Biochemist: The starting design is an antibody Fv against Arabidopsis RNA polymerase II C-terminal domain phosphatase-like 3 (CPL3), numbered sequentially along each chain.

Target: FASQKLSLVLDIDHTLLNSAKFNEVESRHEEILRKKEEQDREKPYRHLFRFLHMGMWTKLRPGIWNFLEKASKLYELHLYTMGNKLYATEMAKLLDPKGVLFNGRVISKGDDGDPLDGDERVPKSKDLEGVMGMESSVVIIDDSVRVWPQHKMNLIAVERYLYFPCSRRQFGLLGPSLLEL

Starting design: VH: EVQLVQSGAEVKKPGESLKISCKGSGYSFTDYWLGWVRQMPGKGLDWIGIIYPGDSDTDYSPSFQGQVTMSVDKSITTAYLQWNSLKASDTAMYYCARDYEWEGWFTFDYWGQGTLVTVSS VL: DIQMTQSPSSLSASVGDRVTITCRASQSISDYLNWYQQKPEKAPKSLIYAASSLQSGVPSRFSGSGSGTDFTLTISSLQPEDFATYYCQQYDSYPLTFGQGTKLEIK

The two are predicted to dock like this:
Amino acid sequence: FASQKLSLVLDIDHTLLNSAKFNEVESRHEEILRKKEEQDREKPYRHLFRFLHMGMWTKLRPGIWNFLEKASKLYELHLYTMGNKLYATEMAKLLDPKGVLFNGRVISKGDDGDPLDGDERVPKSKDLEGVMGMESSVVIIDDSVRVWPQHKMNLIAVERYLYFPCSRRQFGLLGPSLLEL
Amino acid sequence: EVQLVQSGAEVKKPGESLKISCKGSGYSFTDYWLGWVRQMPGKGLDWIGIIYPGDSDTDYSPSFQGQVTMSVDKSITTAYLQWNSLKASDTAMYYCARDYEWEGWFTFDYWGQGTLVTVSS
Amino acid sequence: DIQMTQSPSSLSASVGDRVTITCRASQSISDYLNWYQQKPEKAPKSLIYAASSLQSGVPSRFSGSGSGTDFTLTISSLQPEDFATYYCQQYDSYPLTFGQGTKLEIK
Repeated sequence: FASQKLSLVLDIDHTLLNSAKFNEVESRHEEILRKKEEQDREKPYRHLFRFLHMGMWTKLRPGIWNFLEKASKLYELHLYTMGNKLYATEMAKLLDPKGVLFNGRVISKGDDGDPLDGDERVPKSKDLEGVMGMESSVVIIDDSVRVWPQHKMNLIAVERYLYFPCSRRQFGLLGPSLLEL
Repeated sequence: EVQLVQSGAEVKKPGESLKISCKGSGYSFTDYWLGWVRQMPGKGLDWIGIIYPGDSDTDYSPSFQGQVTMSVDKSITTAYLQWNSLKASDTAMYYCARDYEWEGWFTFDYWGQGTLVTVSS
Repeated sequence: DIQMTQSPSSLSASVGDRVTITCRASQSISDYLNWYQQKPEKAPKSLIYAASSLQSGVPSRFSGSGSGTDFTLTISSLQPEDFATYYCQQYDSYPLTFGQGTKLEIK
């Protein structure tokens, strides 16, 4: 009965947010990040977070909170990552602190046989097998076209969100990152 | 209701092995880190380490690395702290505590009642 | 390792007193600091997070302040149930470390 909503499958990394490990961040940038994070906490909608146990910084894409609010009224939201279950769980908690957006619709492929790394030689792919509903009623938002070999007609490709310098280097890009202004 | 229930007090001799338990209930056991903390008699708190029950990933304090082993059995939502050979200096109260992480926050929000381990000849 | 130094190590006070406990980190930890209360024979209880934010259910007479290396826990009007040992704890980096504790006793 209530299953008439379309499904929206959202990639996490470089689509909704950008994460960088502590050891990939230079000390001068770490100082900037700590100051920015302290200032960001005073805002009603936070975009910069430091996670001790994952050893990483996470920066949310601008406009994400408004986007998620509006999208949840139109779609059944799913998170889909090639990251492991720990990362997927922590990012889902971050993006959905009240637990009302995704309702357990979080897909992680793990890293046992599905690495998400900078090695472009043998990438793993995504598919809709874990997504409830008809494939013709699913919309996908992802920054990477090639990870969806079977569902390209469902895909809305978005510009890669690269906040940290190390993330720009991961994709071979020159010039300053958004953190560097 | 979140609860962490620990196994009962233990009296042991030096050189014996021991495994104490911490059973979690009222929350998604595999989705939160679980910490272990030691308190020697009349002393303060020492962080032993944390374990993620979802994949058994661990981080130990250097002071405890190689001295104890943390593990989980997620099918019964239970975490363990284990010694292969106890020393008299292991005499202490041992707590498990849930790591509540929220928006980059980290605090131990729920604690077990503690397990007193006494090691004496 | 980040060392956390509390002072005083013990303190006697009367009901109604204003009490201040300090915690100093050996290096900057921003505001990545927790405070715990522990009563005799009981597990610790989370009191303050992020240096200054009260945990749910904690009375407003408790407050925390500080950033960087110097932190303060204040009890504005001491109550009988506040006699306990108080610990600060940093979560800036591993290993997680606690202060030595401050024992607050009735005068």

How does it sit?

Structural biologist: Every structure and binding change here is a computational prediction, not an observation. Target H53 is central, surrounded by heavy-chain W33, I50, D99, E101 and F106 and light-chain Y94. The heavy-chain CDR3 loop also reaches target R46 and F49, while the light chain meets a charged patch of target R34, E37, R41 and R50.

Biochemist: The first variant combines heavy-chain D59R and E103Q with light-chain D31K. D59 has no steady contact, E103 salt-bridges target R46 and touches F49, and D31 pairs with target R41 near E37. Weaker or stronger?

Structural biologist: Stronger, by prediction, so it becomes the reference, the design we build on and compare against. Heavy-chain R59 hydrogen-bonds to the backbone of target H53. Heavy-chain Q103 loses the salt bridge but keeps a backbone hydrogen bond to target R46 and rests against F49 and L94. Light-chain K31 lies along target E38 and R41, despite the latter's like charge. No single mutation can take the credit.

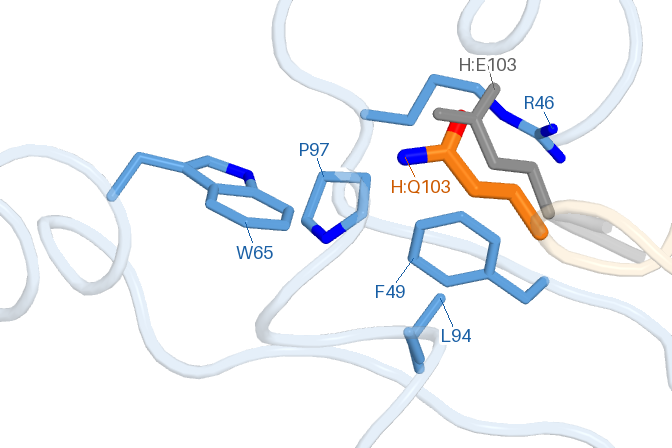
Heavy-chain E103Q beside target R46, F49 and L94, with the old side chain gray, the new one orange and target residues blue. Each close-up shows one of several predicted models, with close polar atoms joined by dashes; the description keeps to bonds found in a majority of the models.

Biochemist: Next, heavy-chain Q103E restores the acid beside target R46, and light-chain S30R replaces a serine hydrogen-bonded to target R34. True or false: this variant binds less tightly than the reference.

Structural biologist: True, it is predicted to bind far less tightly. No reliable placement emerges, so new contacts are unknown. Arginine might repel target R34, but the two mutations cannot be separated.

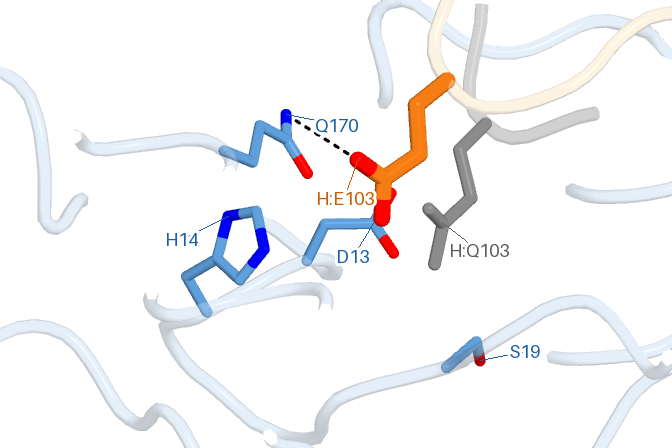
Heavy-chain Q103E, with the old binder overlaid on the new pose near target D13, H14, S19 and Q170.

Biochemist: Take heavy-chain Q103E with light-chain K31D and Y94H. K31 touches target E38 and R41, while Y94 covers target L52 and hydrogen-bonds to H53. Does this strengthen or weaken the complex?

Structural biologist: It weakens the modelled complex greatly, leaving its arrangement uncertain. Histidine may cover less surface than tyrosine, but two added acids confound that reading.

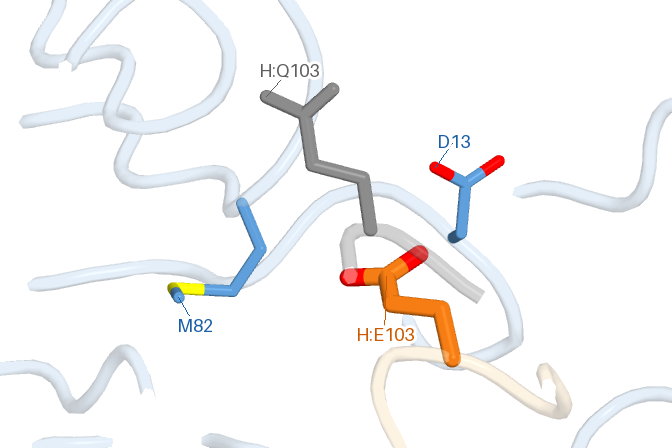
Heavy-chain Q103E, with the old binder superimposed on the new pose near target D13 and M82.

Biochemist: Weaker or stronger: heavy-chain Q103E with light-chain Y94S, removing the ring against target L52 and H53?

Structural biologist: Much weaker, as computed, and again without a trustworthy pose. Serine is probably too short to reach those residues, though the glutamate could also be responsible.

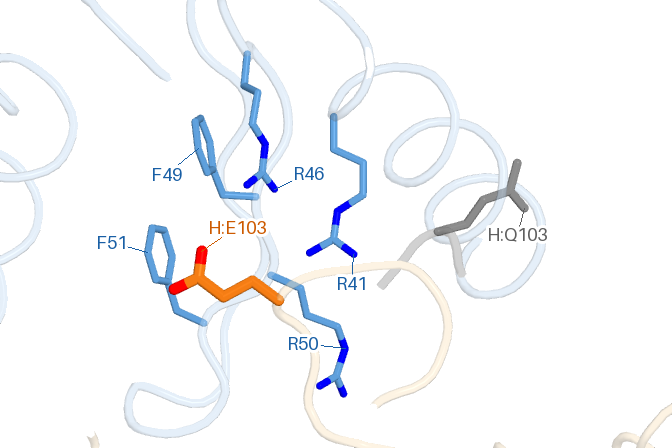
Heavy-chain Q103E, with the old binder laid over the new pose near target R41, R46, F49, R50 and F51.

Biochemist: Now heavy-chain Q103E accompanies light-chain D92S. D92 makes a salt bridge with target R34 and a backbone hydrogen bond to R50. True or false: binding is looser.

Structural biologist: True, predicted binding is far looser, and the binder's position is doubtful. Serine cannot form that salt bridge, but this pairing doesn't establish that the bridge matters.

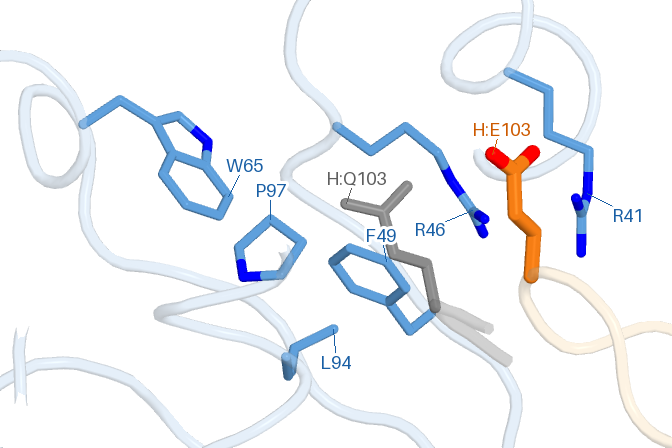
Heavy-chain Q103E among target R41, R46, F49 and L94.

Biochemist: Heavy-chain W102 leans on target P97. Does W102E, together with Q103E next door, strengthen or weaken the complex?

Structural biologist: It weakens it sharply in the prediction, with no dependable contacts to inspect. Three consecutive glutamates at heavy-chain 101 to 103 may suit this partly nonpolar surface poorly. All these Q103E variants fare badly, which makes that mutation suspect, but it never appears alone, and the starting design forms a modelled interface with glutamate there. None is carried forward.

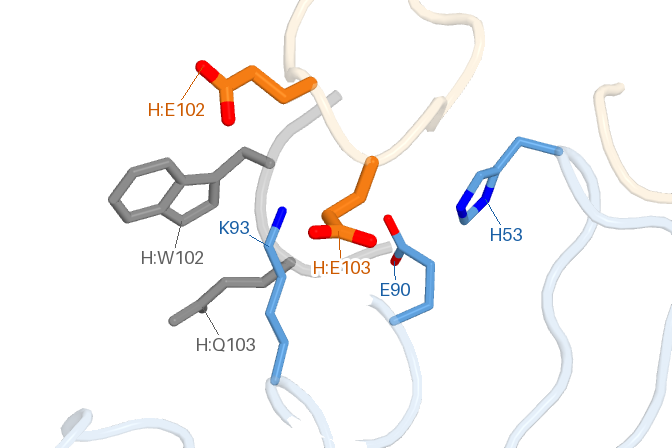
Heavy-chain W102E and Q103E, with the old binder overlaid on the new pose near target H53, E90 and K93.

Biochemist: Heavy-chain W105 lies against target R41 and R46. Weaker or stronger: the binder with W105D?

Structural biologist: Stronger in the model, making this the new reference. D105 forms a salt bridge with target R41. Heavy-chain W102 gains contact with target K93, while heavy-chain Q103 loses its backbone bond to target R46. Light-chain K31 also no longer has its charge close to target R41. That arginine probably prefers an acidic partner to an aromatic ring.

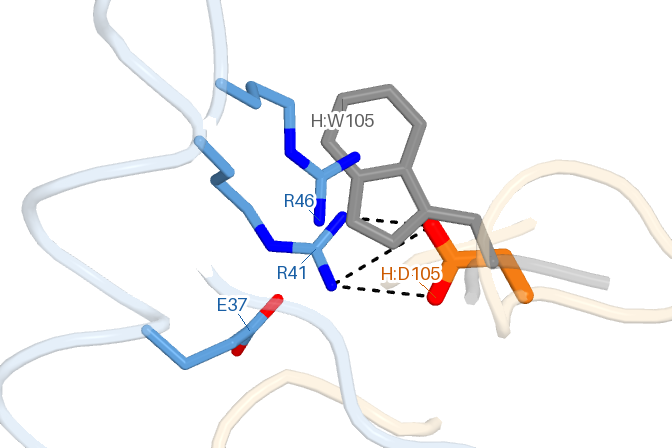
Heavy-chain W105D beside target E37, R41 and R46.

Biochemist: Light-chain K31 now rests on target E38. True or false: the K31D variant binds less tightly than the reference.

Structural biologist: True, and the computed loss is large. The pose is too uncertain to show why, but aspartate plausibly repels target E37 and E38, and target R41 already has an acidic partner in heavy-chain D105. Lysine stays.

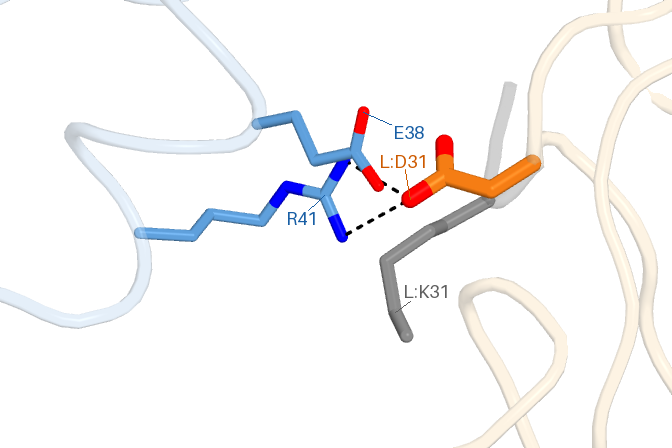
Light-chain K31D beside target E38 and R41.

Biochemist: Does light-chain D92M, replacing the acid paired with target R34, strengthen or weaken the complex?

Structural biologist: It does neither, by prediction, so the reference stands. Methionine lies against target R34 and R50 and retains the backbone bond to R50. Light-chain S30 picks up target E38, while light-chain K31 shifts to target R41. These contacts may compensate for the missing salt bridge.

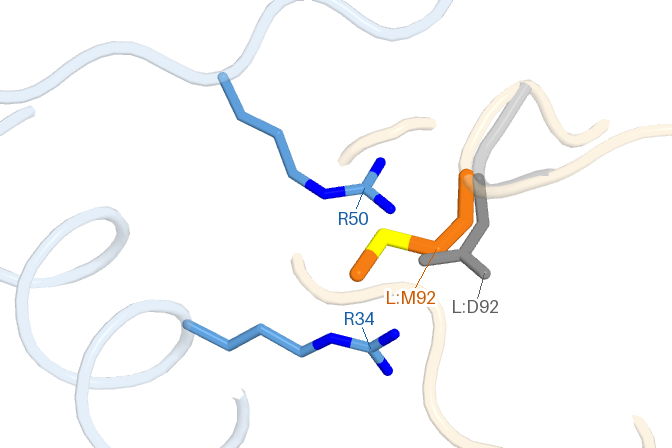
Light-chain D92M beside target R34 and R50.

Biochemist: Light-chain I29 only grazes target R34. Weaker or stronger with I29Q?

Structural biologist: Neither: expected binding is about the same, and isoleucine stays. Glutamine is just as peripheral, which probably explains it. A salt bridge appears between heavy-chain D105 and target R46, without evident benefit.

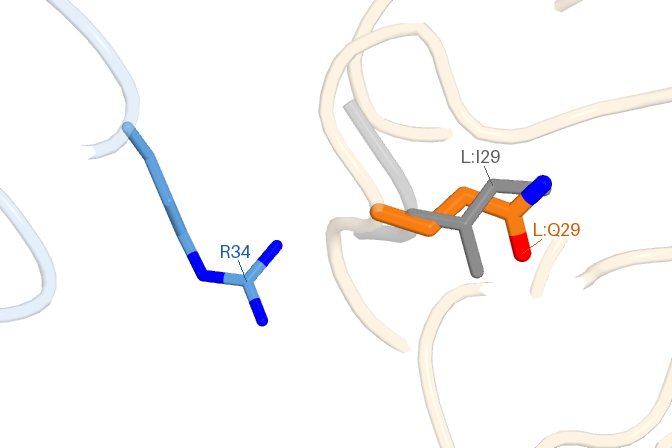
Light-chain I29Q near target R34.

Biochemist: Heavy-chain F106 sits against target L52 and H53. True or false: F106H loosens binding.

Structural biologist: False; predicted binding is roughly equal, and the reference is unchanged. Histidine touches and hydrogen-bonds to target H53 but gives up L52. Heavy-chain E101 gains contact with target F51 and a salt bridge with K93. The gains seem to balance the lost nonpolar contact.

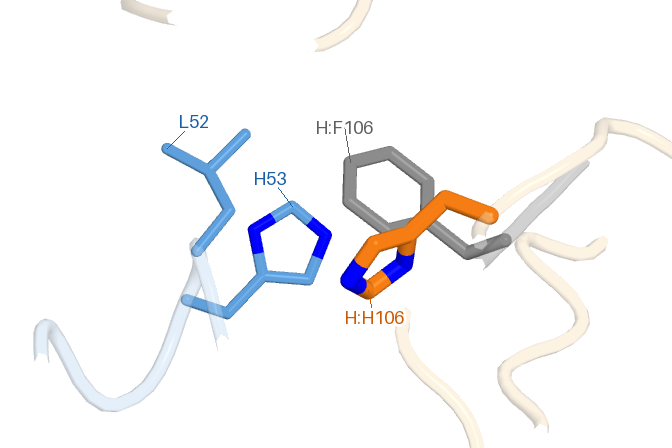
Heavy-chain F106H beside target L52 and H53.

Biochemist: At that same phenylalanine, does heavy-chain F106Y strengthen or weaken the complex?

Structural biologist: It strengthens the predicted complex, and this variant becomes the reference. Tyrosine contacts target F51, L52 and H53 and hydrogen-bonds to the backbone of the latter two. Heavy-chain E101 makes the same gains as with histidine, so the advantage probably comes from keeping a large ring while adding a hydroxyl that reaches the backbone.

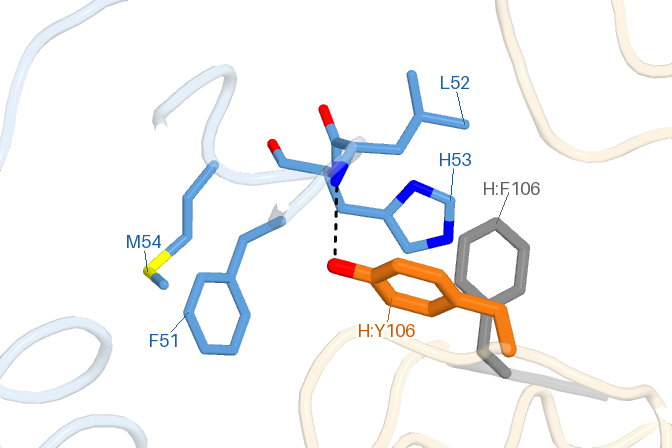
Heavy-chain F106Y beside target F51, L52, H53 and M54.

Biochemist: Heavy-chain Q103 now hydrogen-bonds to target R46 and touches F49. Weaker or stronger: Q103W plus heavy-chain Y106N, replacing that tyrosine?

Structural biologist: Weaker, as modelled, so neither is kept. Tryptophan spreads across target R46, F49, W65, L94 and P97 and bonds to L94's backbone, but asparagine offers only a hydrogen bond to target H53. Heavy-chain E101 and W102 both lose target K93. Those losses may outweigh the tryptophan's contacts, though its effect alone is unknown.

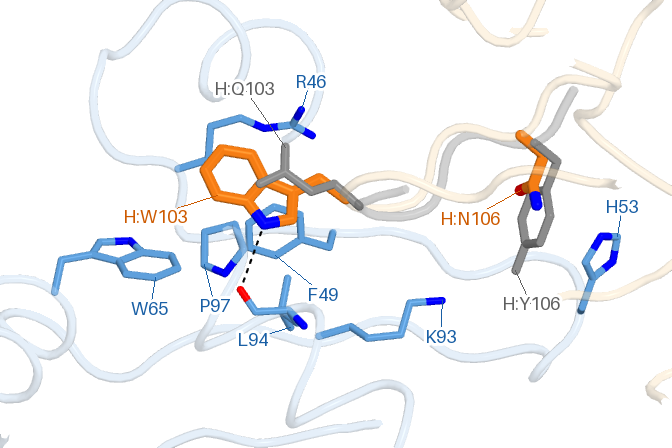
Heavy-chain Q103W and Y106N among target R46, F49, H53, W65, K93, L94 and P97.

Biochemist: Light-chain Y94 still covers target L52 and H53, hydrogen-bonding to the histidine. True or false: Y94Q binds less tightly than the reference.

Structural biologist: True, predicted binding falls. Glutamine keeps the hydrogen bond and the contact with target L52 but no longer presses against H53. Heavy-chain Y106 loses its bond to target L52, and contacts with target K93 thin out, despite new ones at L86 and T89. The ring likely helps seat the surrounding interface.

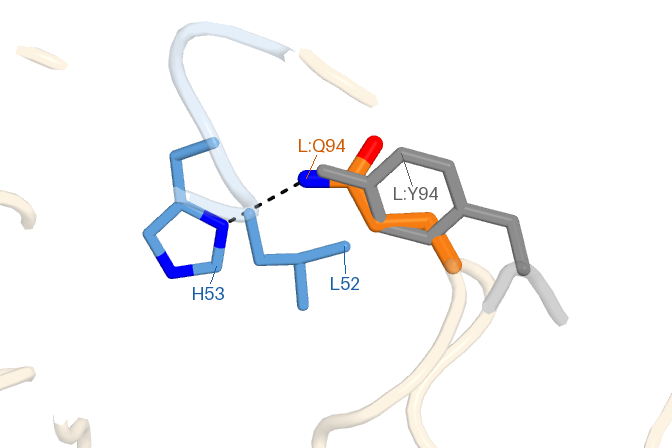
Light-chain Y94Q beside target L52 and H53.

Biochemist: Which design comes out best overall?

Structural biologist: The one carrying heavy-chain D59R, E103Q, W105D and F106Y with light-chain D31K. It is predicted to bind far better than the start, with a confidently modelled interface.

Its sequence: VH: EVQLVQSGAEVKKPGESLKISCKGSGYSFTDYWLGWVRQMPGKGLDWIGIIYPGDSDTRYSPSFQGQVTMSVDKSITTAYLQWNSLKASDTAMYYCARDYEWQGDYTFDYWGQGTLVTVSS VL: DIQMTQSPSSLSASVGDRVTITCRASQSISKYLNWYQQKPEKAPKSLIYAASSLQSGVPSRFSGSGSGTDFTLTISSLQPEDFATYYCQQYDSYPLTFGQGTKLEIK

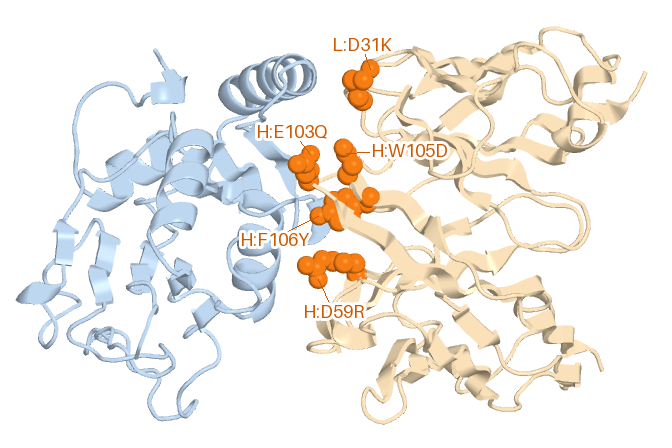
The whole final complex, with the target pale blue, the binder pale orange and side chains that differ from the start as orange spheres.

Biochemist: So what does this target want from a binder?

Structural biologist: The predictions favor enclosing target L52 and H53 with rings that also hydrogen-bond, namely tyrosines at heavy-chain 106 and light-chain 94. They favor locally matched charges too: aspartate at heavy-chain 105 for target R41, and lysine at light-chain 31 near target E38. Heavy-chain R59, W102 and neutral Q103 belong to the favored interface, though their evidence comes from combined mutations. Light-chain 29 tolerates glutamine, and light-chain 92 methionine. The predictions argue against an acid at light-chain 31, against trading either tyrosine for a smaller polar side chain and, less certainly, against acids at heavy-chain 102 and 103.